# Tuning a minibinder against a DUF6573 family protein

Target, a DUF6573 family protein from Armatimonas sp.: MYDDLIYSYTRAQAIEDGFLIEVGPIAQEAGYRVSVALTAELWGKLNAIPEDSVDSLEGRLWDLLFMGRFAAAVKARSYDSFEIFYEFLLQRNDLPARPDLIKVKMVAGPGDNGEPVITIMLPHED

Starting minibinder, 90 residues: NSLFTEFELGESSIYLLLLGDNVLAFVYDKKENKLEAYDGDKDEPIAEIDPDKPIDKEISVKLKGYSVKAKLEKDEESDKAILKVEIKKN

The site on the target spanned a helical stretch from Asp63 to Ser78, a strand from Ile84 to Leu89, and nearby residues including Tyr79, Asp94, Leu95, Pro99 and Leu101. Every structure and outcome here was computed, and none was tested in the lab. All mutations were made in the binder, each time on the best design so far, called the template.

## Design 1: S12D and Y15L

S12D changed a loop and Y15L the second strand. The starting binder had no reliable placement, so neither old residue had contacts to assign. The pair ranked better and became the template. Asp12 grazed target Phe85, and Leu15 rested against target Glu87. Both lay along the target's strand, but their contributions could not be separated.

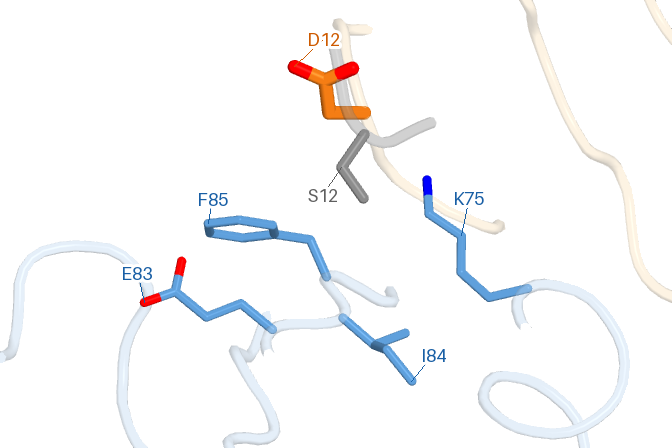
S12D beside target Lys75, Glu83, Ile84 and Phe85, with the old side chain gray, the new one orange and the target's residues blue. Throughout, dashed lines are the polar contacts of just the one model drawn; only those that persist from model to model count as bonds in the text.

## Design 2: E8K and L15T

Glu8 had only brushed target Glu87, while Leu15 had packed against it. This design scored below the template. Lys8 skimmed target Lys103, and Thr15 kept little contact with Glu87. Although neighbouring residues gained packing, the shorter, β-branched threonine may have covered the target's strand less well.

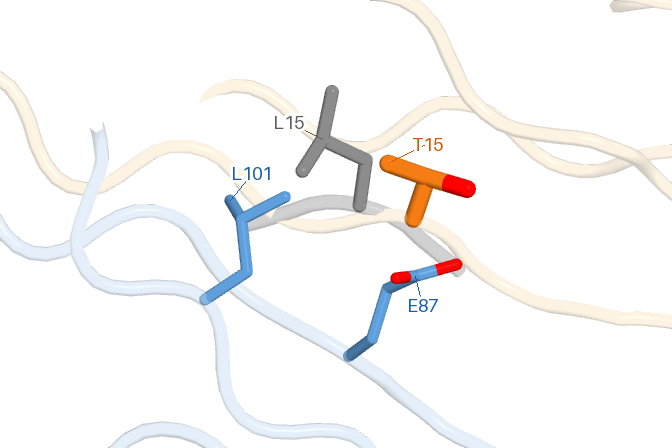
L15T with target Glu87 and Leu101.

## Design 3: F7S and I14V

Phe7 had leaned on target Leu101. Ile14 had touched target Ala71 and Val74 while forming backbone hydrogen bonds with Phe85 and Glu87. The mutations were predicted to strengthen binding, and both were kept.

Ser7 hydrogen-bonded to target Glu87, and binder Leu15 took over the Leu101 contact. Val14 preserved the strand pairing and packed on target Ala71 and Lys75. The new hydrogen bond, an easier fit against the helix, or both could have helped.

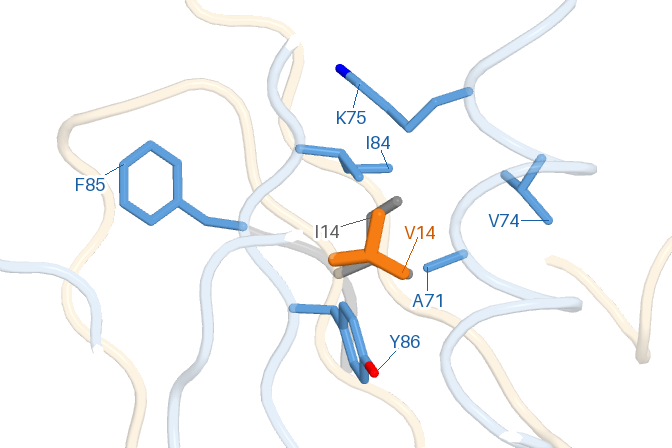
I14V among target Ala71, Val74, Lys75, Ile84, Phe85 and Tyr86.

## Design 4: L3I and Y28L

Leu3 had sat against target Leu95 and Pro96, and Tyr28 had just reached target Lys75. The design ranked level with the template, which stayed. Ile3 added target Pro99 to its contacts, and Leu28 remained peripheral. Exchanging leucine for its isomer probably left the hydrophobic fit much the same.

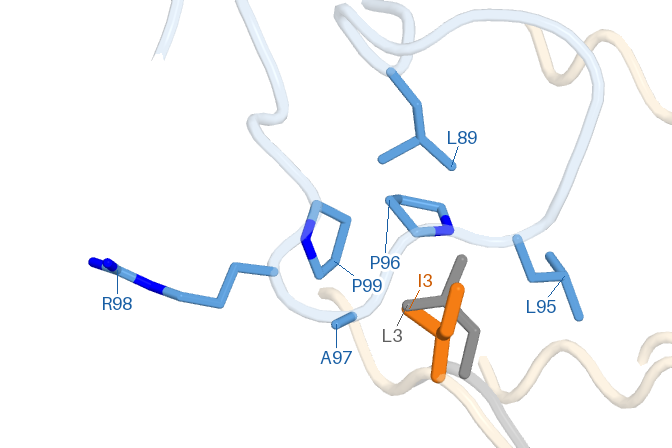
L3I near target Leu89, Leu95, Pro96 and Pro99.

## Design 5: L18R and Y28F

Leu18 had packed on target Met67, whereas Tyr28 had hardly met the target. This pair scored above the template and replaced it. Arg18 formed a salt bridge with target Asp63, despite lying near the like charge of Arg92. Elsewhere, binder Thr5 reached target Pro99 and binder Tyr66 reached Asp94. Since Phe28 made no lasting contact, the salt bridge was the likelier contributor.

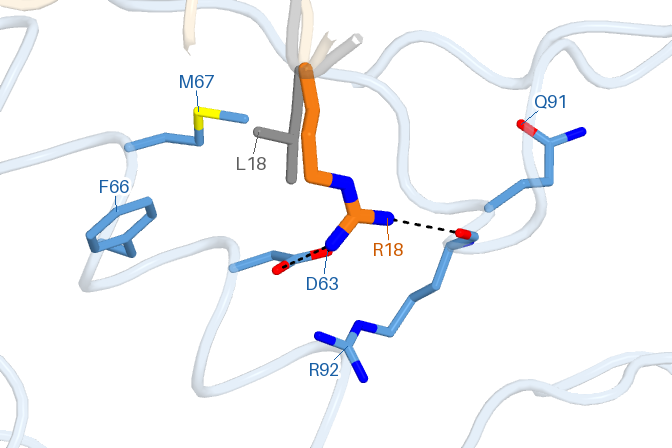
L18R with target Asp63, Phe66, Met67, Gln91 and Arg92.

## Design 6: L16P, K42L and I87V

Leu16 had nestled among target Met67, Phe70, Ala71 and Tyr86 and paired its backbone with Glu87. Binder Lys42 had made a backbone hydrogen bond to target Arg77, and binder Ile87 had touched Leu95. The design ranked far worse.

Leu42 gained helix contacts and Val87 still met Leu95, but Pro16 retained only Met67. Proline has no backbone NH to donate, so broken strand pairing was the leading suspect.

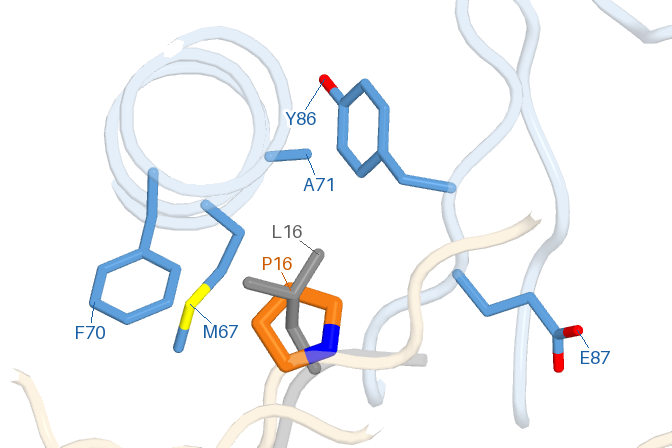
L16P among target Met67, Phe70, Ala71, Tyr86 and Glu87.

## Design 7: L3I, D12E and G40N

Leu3 had contacted target Leu95 and Pro96, Asp12 had hydrogen-bonded to Tyr79, and Gly40 had grazed Phe70 and Val74. Predicted binding was essentially unchanged, and nothing was carried forward. Ile3 reached target Pro99, Glu12 paired its backbone with Phe85, and Asn40 packed on Phe70. Losses elsewhere, including binder Asp43's salt bridge to target Arg77, may have offset these gains.

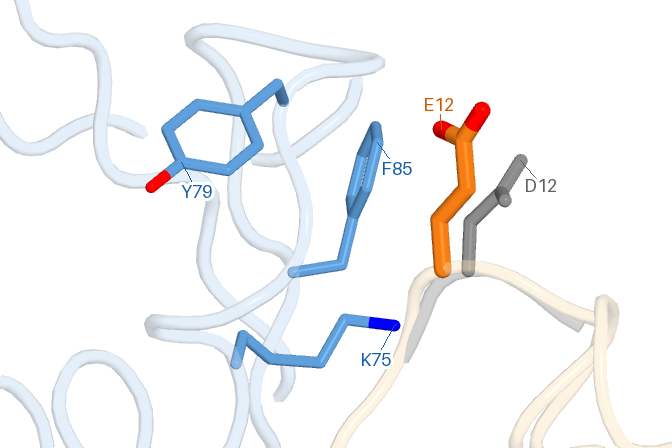
D12E beside target Lys75, Tyr79 and Phe85.

## Design 8: D41Y and K89G

Asp41 had touched target Phe70 and made a backbone hydrogen bond to Arg77. Binder Lys89 had formed a salt bridge with target Asp94. The result scored far below the template. Tyr41 kept only the Phe70 contact, and Gly89 merely brushed Leu95. Both polar links were gone, though a bulky ring in the loop or a flexible glycine in the strand could also have been responsible.

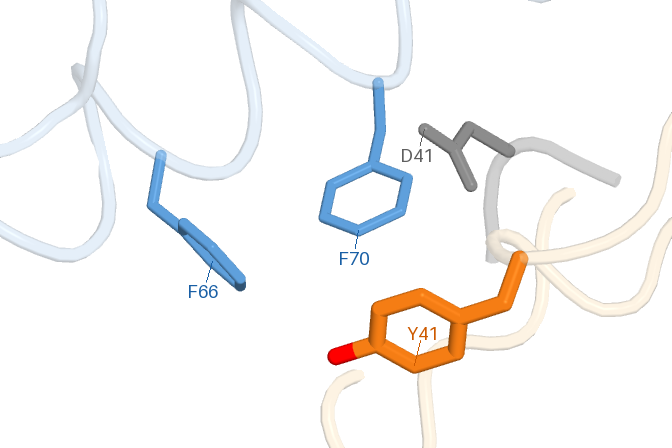
D41Y near target Phe66 and Phe70, with the old binder laid onto the new pose.

## Design 9: L16Y and D43Y

Leu16 had filled the space between the target's helix and strand, and Asp43 had paired its charge with target Arg77. These mutations were predicted to weaken binding greatly.

Tyr16 kept the strand pairing and hydrogen-bonded to the backbone of target Met67 and Ala71. Tyr43 packed on Phe70 and Ala73 but gave up the salt bridge. Binder Glu11 also lost its backbone hydrogen bond to target Lys75, so the larger rings may have gained contacts by displacing others.

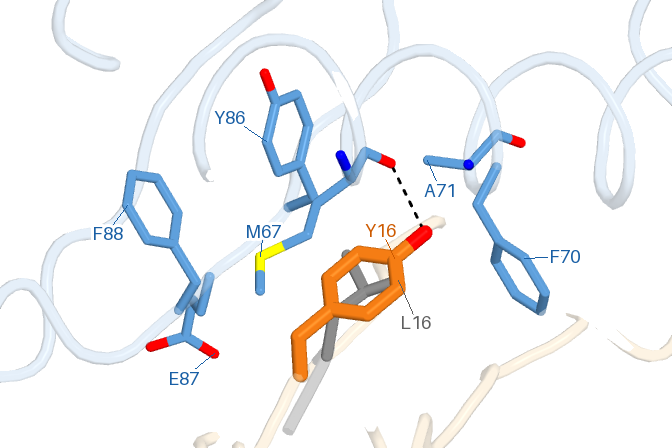
L16Y among target Met67, Phe70, Ala71, Tyr86, Glu87 and Phe88.

## Design 10: S2G, D41N and K42E

Ser2 had skimmed target Leu95. Asp41 and Lys42 had both made backbone hydrogen bonds to target Arg77, with Asp41 also touching Phe70. The design scored about the same, leaving the template in place. Gly2 stayed marginal, while Asn41 and Glu42 had no persistent contacts. Those loop interactions appeared dispensable, so losing Asp41's hydrogen bond was unlikely to explain design 8 alone.

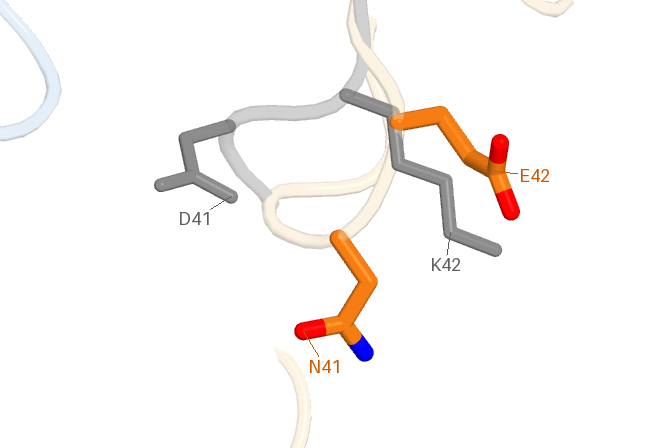
D41N and K42E, with the old binder laid onto the new pose and no target residue close enough to draw.

## Design 11: K31L and K89N

Lys31 had lightly touched target Ser78, and binder Lys89 had held the salt bridge to target Asp94. The pair ranked neither better nor worse and was not kept. Leu31 still grazed Ser78, and Asn89 only brushed Asp94 and Leu95. The bridge seemed to add little, pointing to the tyrosine or glycine itself in design 8.

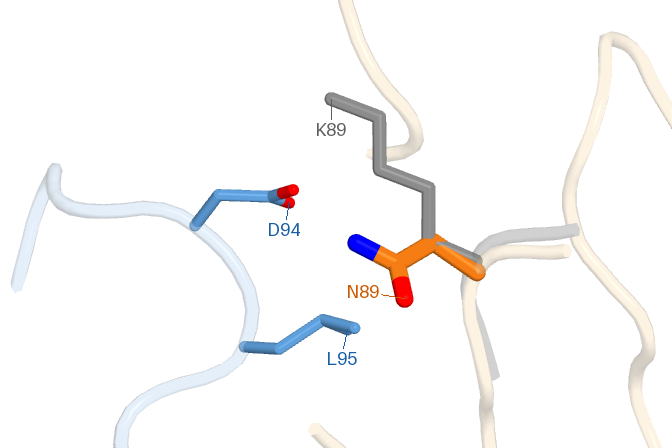
K89N next to target Asp94 and Leu95.

## Design 12: L17R, G40N and K42R

Leu17 had packed on target Leu89, Gly40 had grazed Phe70 and Val74, and Lys42 had made its backbone hydrogen bond to Arg77. This design ranked better and became the template.

Arg17 kept the Leu89 contact while adding a salt bridge to target Glu87 and a hydrogen bond to its backbone. Arginine can do both jobs because its charged tip sits on a long hydrocarbon stem. Asn40 packed on target Phe66 and Phe70, and Arg42 made no stable contact. G40N had brought no net gain in design 7, making Arg17 the most plausible contributor, though it was never tested alone.

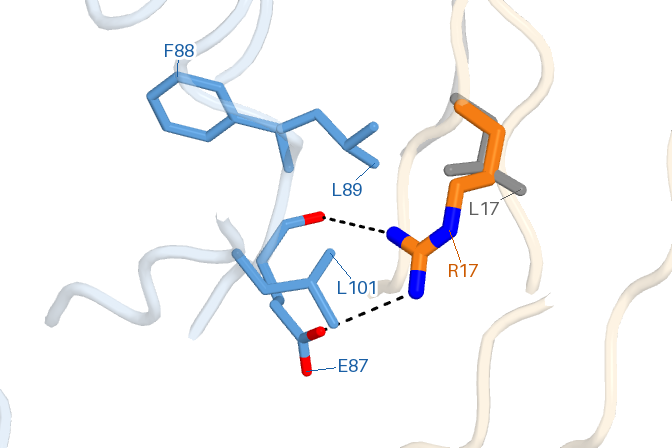
L17R with target Glu87, Phe88, Leu89 and Leu101.

## Design 13: S2A, A25K and D29E

Ala25 had rested on target Phe70, while Ser2 and Asp29 had only brushed Leu95 and Ser78. The trio scored far below the template. Lys25 reached target Val74 and hydrogen-bonded to Phe70's backbone; Ala2 and Glu29 made little or no contact. Binder Glu11 lost its hold on target Lys75 and Tyr79. A long, charged side chain probably suited this hydrophobic helix face poorly.

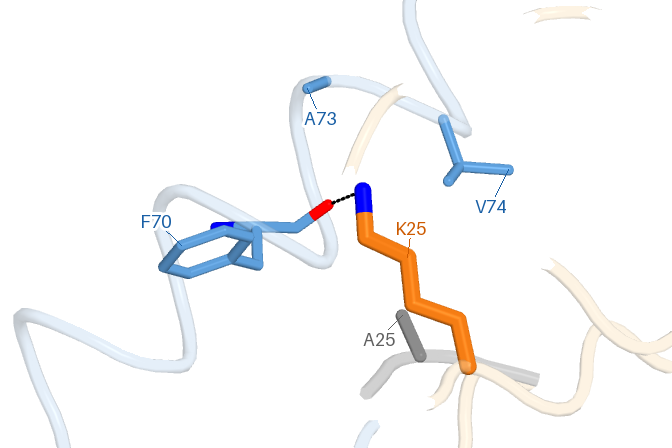
A25K against target Phe70, Ala73 and Val74.

## Design 14: A25G and I87V

Ala25 had touched target Phe70, and binder Ile87 had touched target Leu95. Trimming both was predicted to weaken binding. Val87 still met Leu95, but Gly25 scarcely reached Phe70, and binder Arg17 lost its contacts with target Leu89 and the Glu87 backbone. Glycine may have both thinned the packing and loosened the binder's strand.

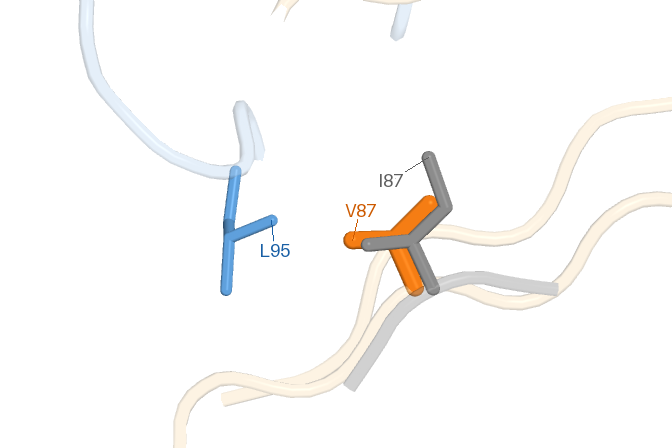
I87V beside target Leu95.

## Design 15: D12Y, L15V and R17Q

Asp12 had packed on target Tyr79 and Phe85 and paired its backbone with the latter. Leu15 and Arg17 had both engaged target Glu87. The design ranked far worse, and the pose shifted.

Tyr12 lay against target Lys75, Ser78 and Tyr79, without the Phe85 pairing. Val15 still touched Glu87, but Gln17 kept only Leu89. Losing polar anchors at both ends of the binder's strand could explain the movement.

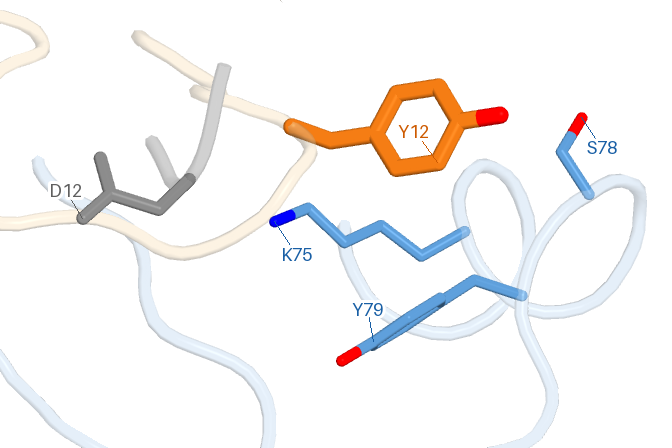
D12Y near target Lys75, Ser78 and Tyr79, with the old binder laid onto the new pose.

## Design 16: D12I and N40F

Asp12 had contacted target Tyr79 and Phe85, and Asn40 had lain against Phe66 and Phe70. Predicted binding weakened sharply. Ile12 retained only Tyr79, while Phe40 traded Phe66 for Val74. Binder Glu11 and Ser13 lost contacts too, suggesting that a hydrophobic residue at position 12 had unsettled the loop, although Phe40 could have shared the blame.

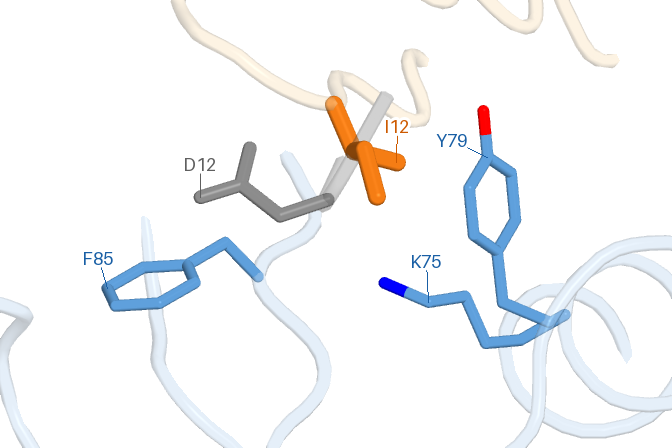
D12I beside target Lys75, Tyr79 and Phe85.

## Design 17: N40Y and D43T

Asn40 had packed on target Phe66 and Phe70, and Asp43 had made a backbone hydrogen bond to Arg77. This pair scored below the template. Tyr40 kept only Phe70, and Thr43 just grazed Arg77. Binder Glu11 and Asp12 also came away from target Tyr79. Extra bulk at position 40 or the missing negative charge near Arg77 may have disturbed the fit.

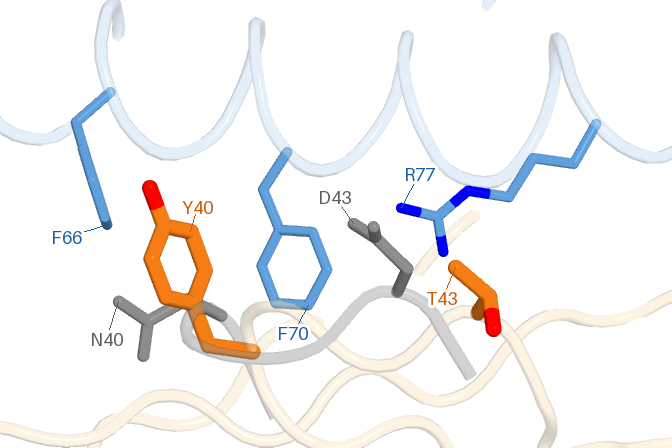
N40Y and D43T with target Phe66, Phe70 and Arg77.

## Design 18: V14I and I87Y

Val14 had packed on target Ala71 and Lys75 while pairing with the target's strand, and binder Ile87 had rested on target Leu95. The design ranked far worse. Ile14 preserved Val14's contacts, but Tyr87 hardly reached Leu95, and binder Leu3 and Glu11 lost contacts. The tyrosine was the more obvious suspect, although design 3 had also favored valine at position 14 as part of a pair.

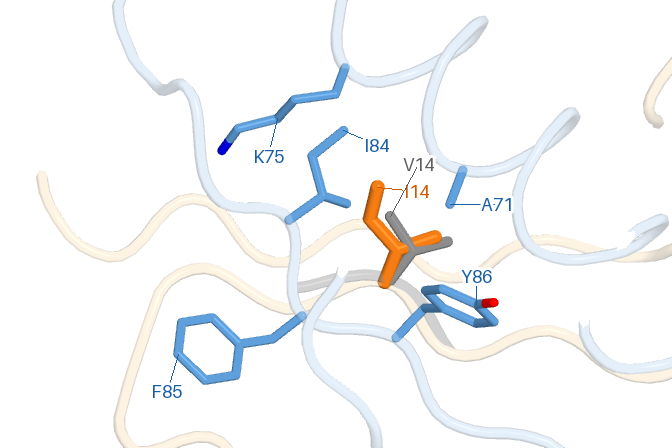
V14I among target Ala71, Lys75, Ile84, Phe85 and Tyr86.

## What the target wants from a binder

Design 12 was the best overall, ranking far better than the start with a confidently predicted interface. It carried F7S, S12D, I14V, Y15L, L17R, L18R, Y28F, G40N and K42R.

Final sequence: NSLFTESELGEDSVLLRRLGDNVLAFVFDKKENKLEAYDNDRDEPIAEIDPDKPIDKEISVKLKGYSVKAKLEKDEESDKAILKVEIKKN

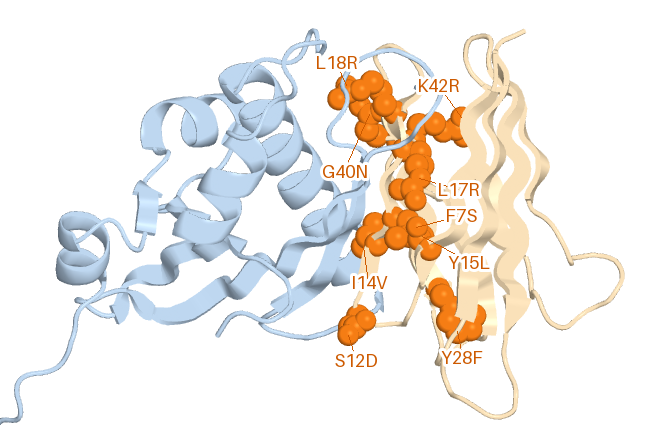
The final complex, with the target pale blue, the binder pale orange and side chains that differ from the start as orange spheres.

The predictions favored a binder strand paired with the backbone of target Phe85 and Glu87 through positions 12, 14 and 16. They preferred an acidic residue at 12, valine at 14 and leucine at 15 and 16. Around that strand, they favored polar partners for the target's acids: Ser7 and Arg17 for Glu87, and Arg18 for Asp63.

The target's helix face around Phe70 and Val74 was covered by binder Val23, Ala25, Val27, Tyr38 and Asn40, with Asp43 beside target Arg77. Target Leu95 took aliphatic packing from binder Leu3 and Ile87. Binder positions 41, 42 and 89 tolerated some polar replacements.

Most mutations came in groups, so individual preferences remained inferences. With that caveat, the predictions argued against proline in the pairing strand, large hydrophobic residues at 12, lysine or glycine at 25, and aromatic rings at 16, 40, 41, 43 or 87.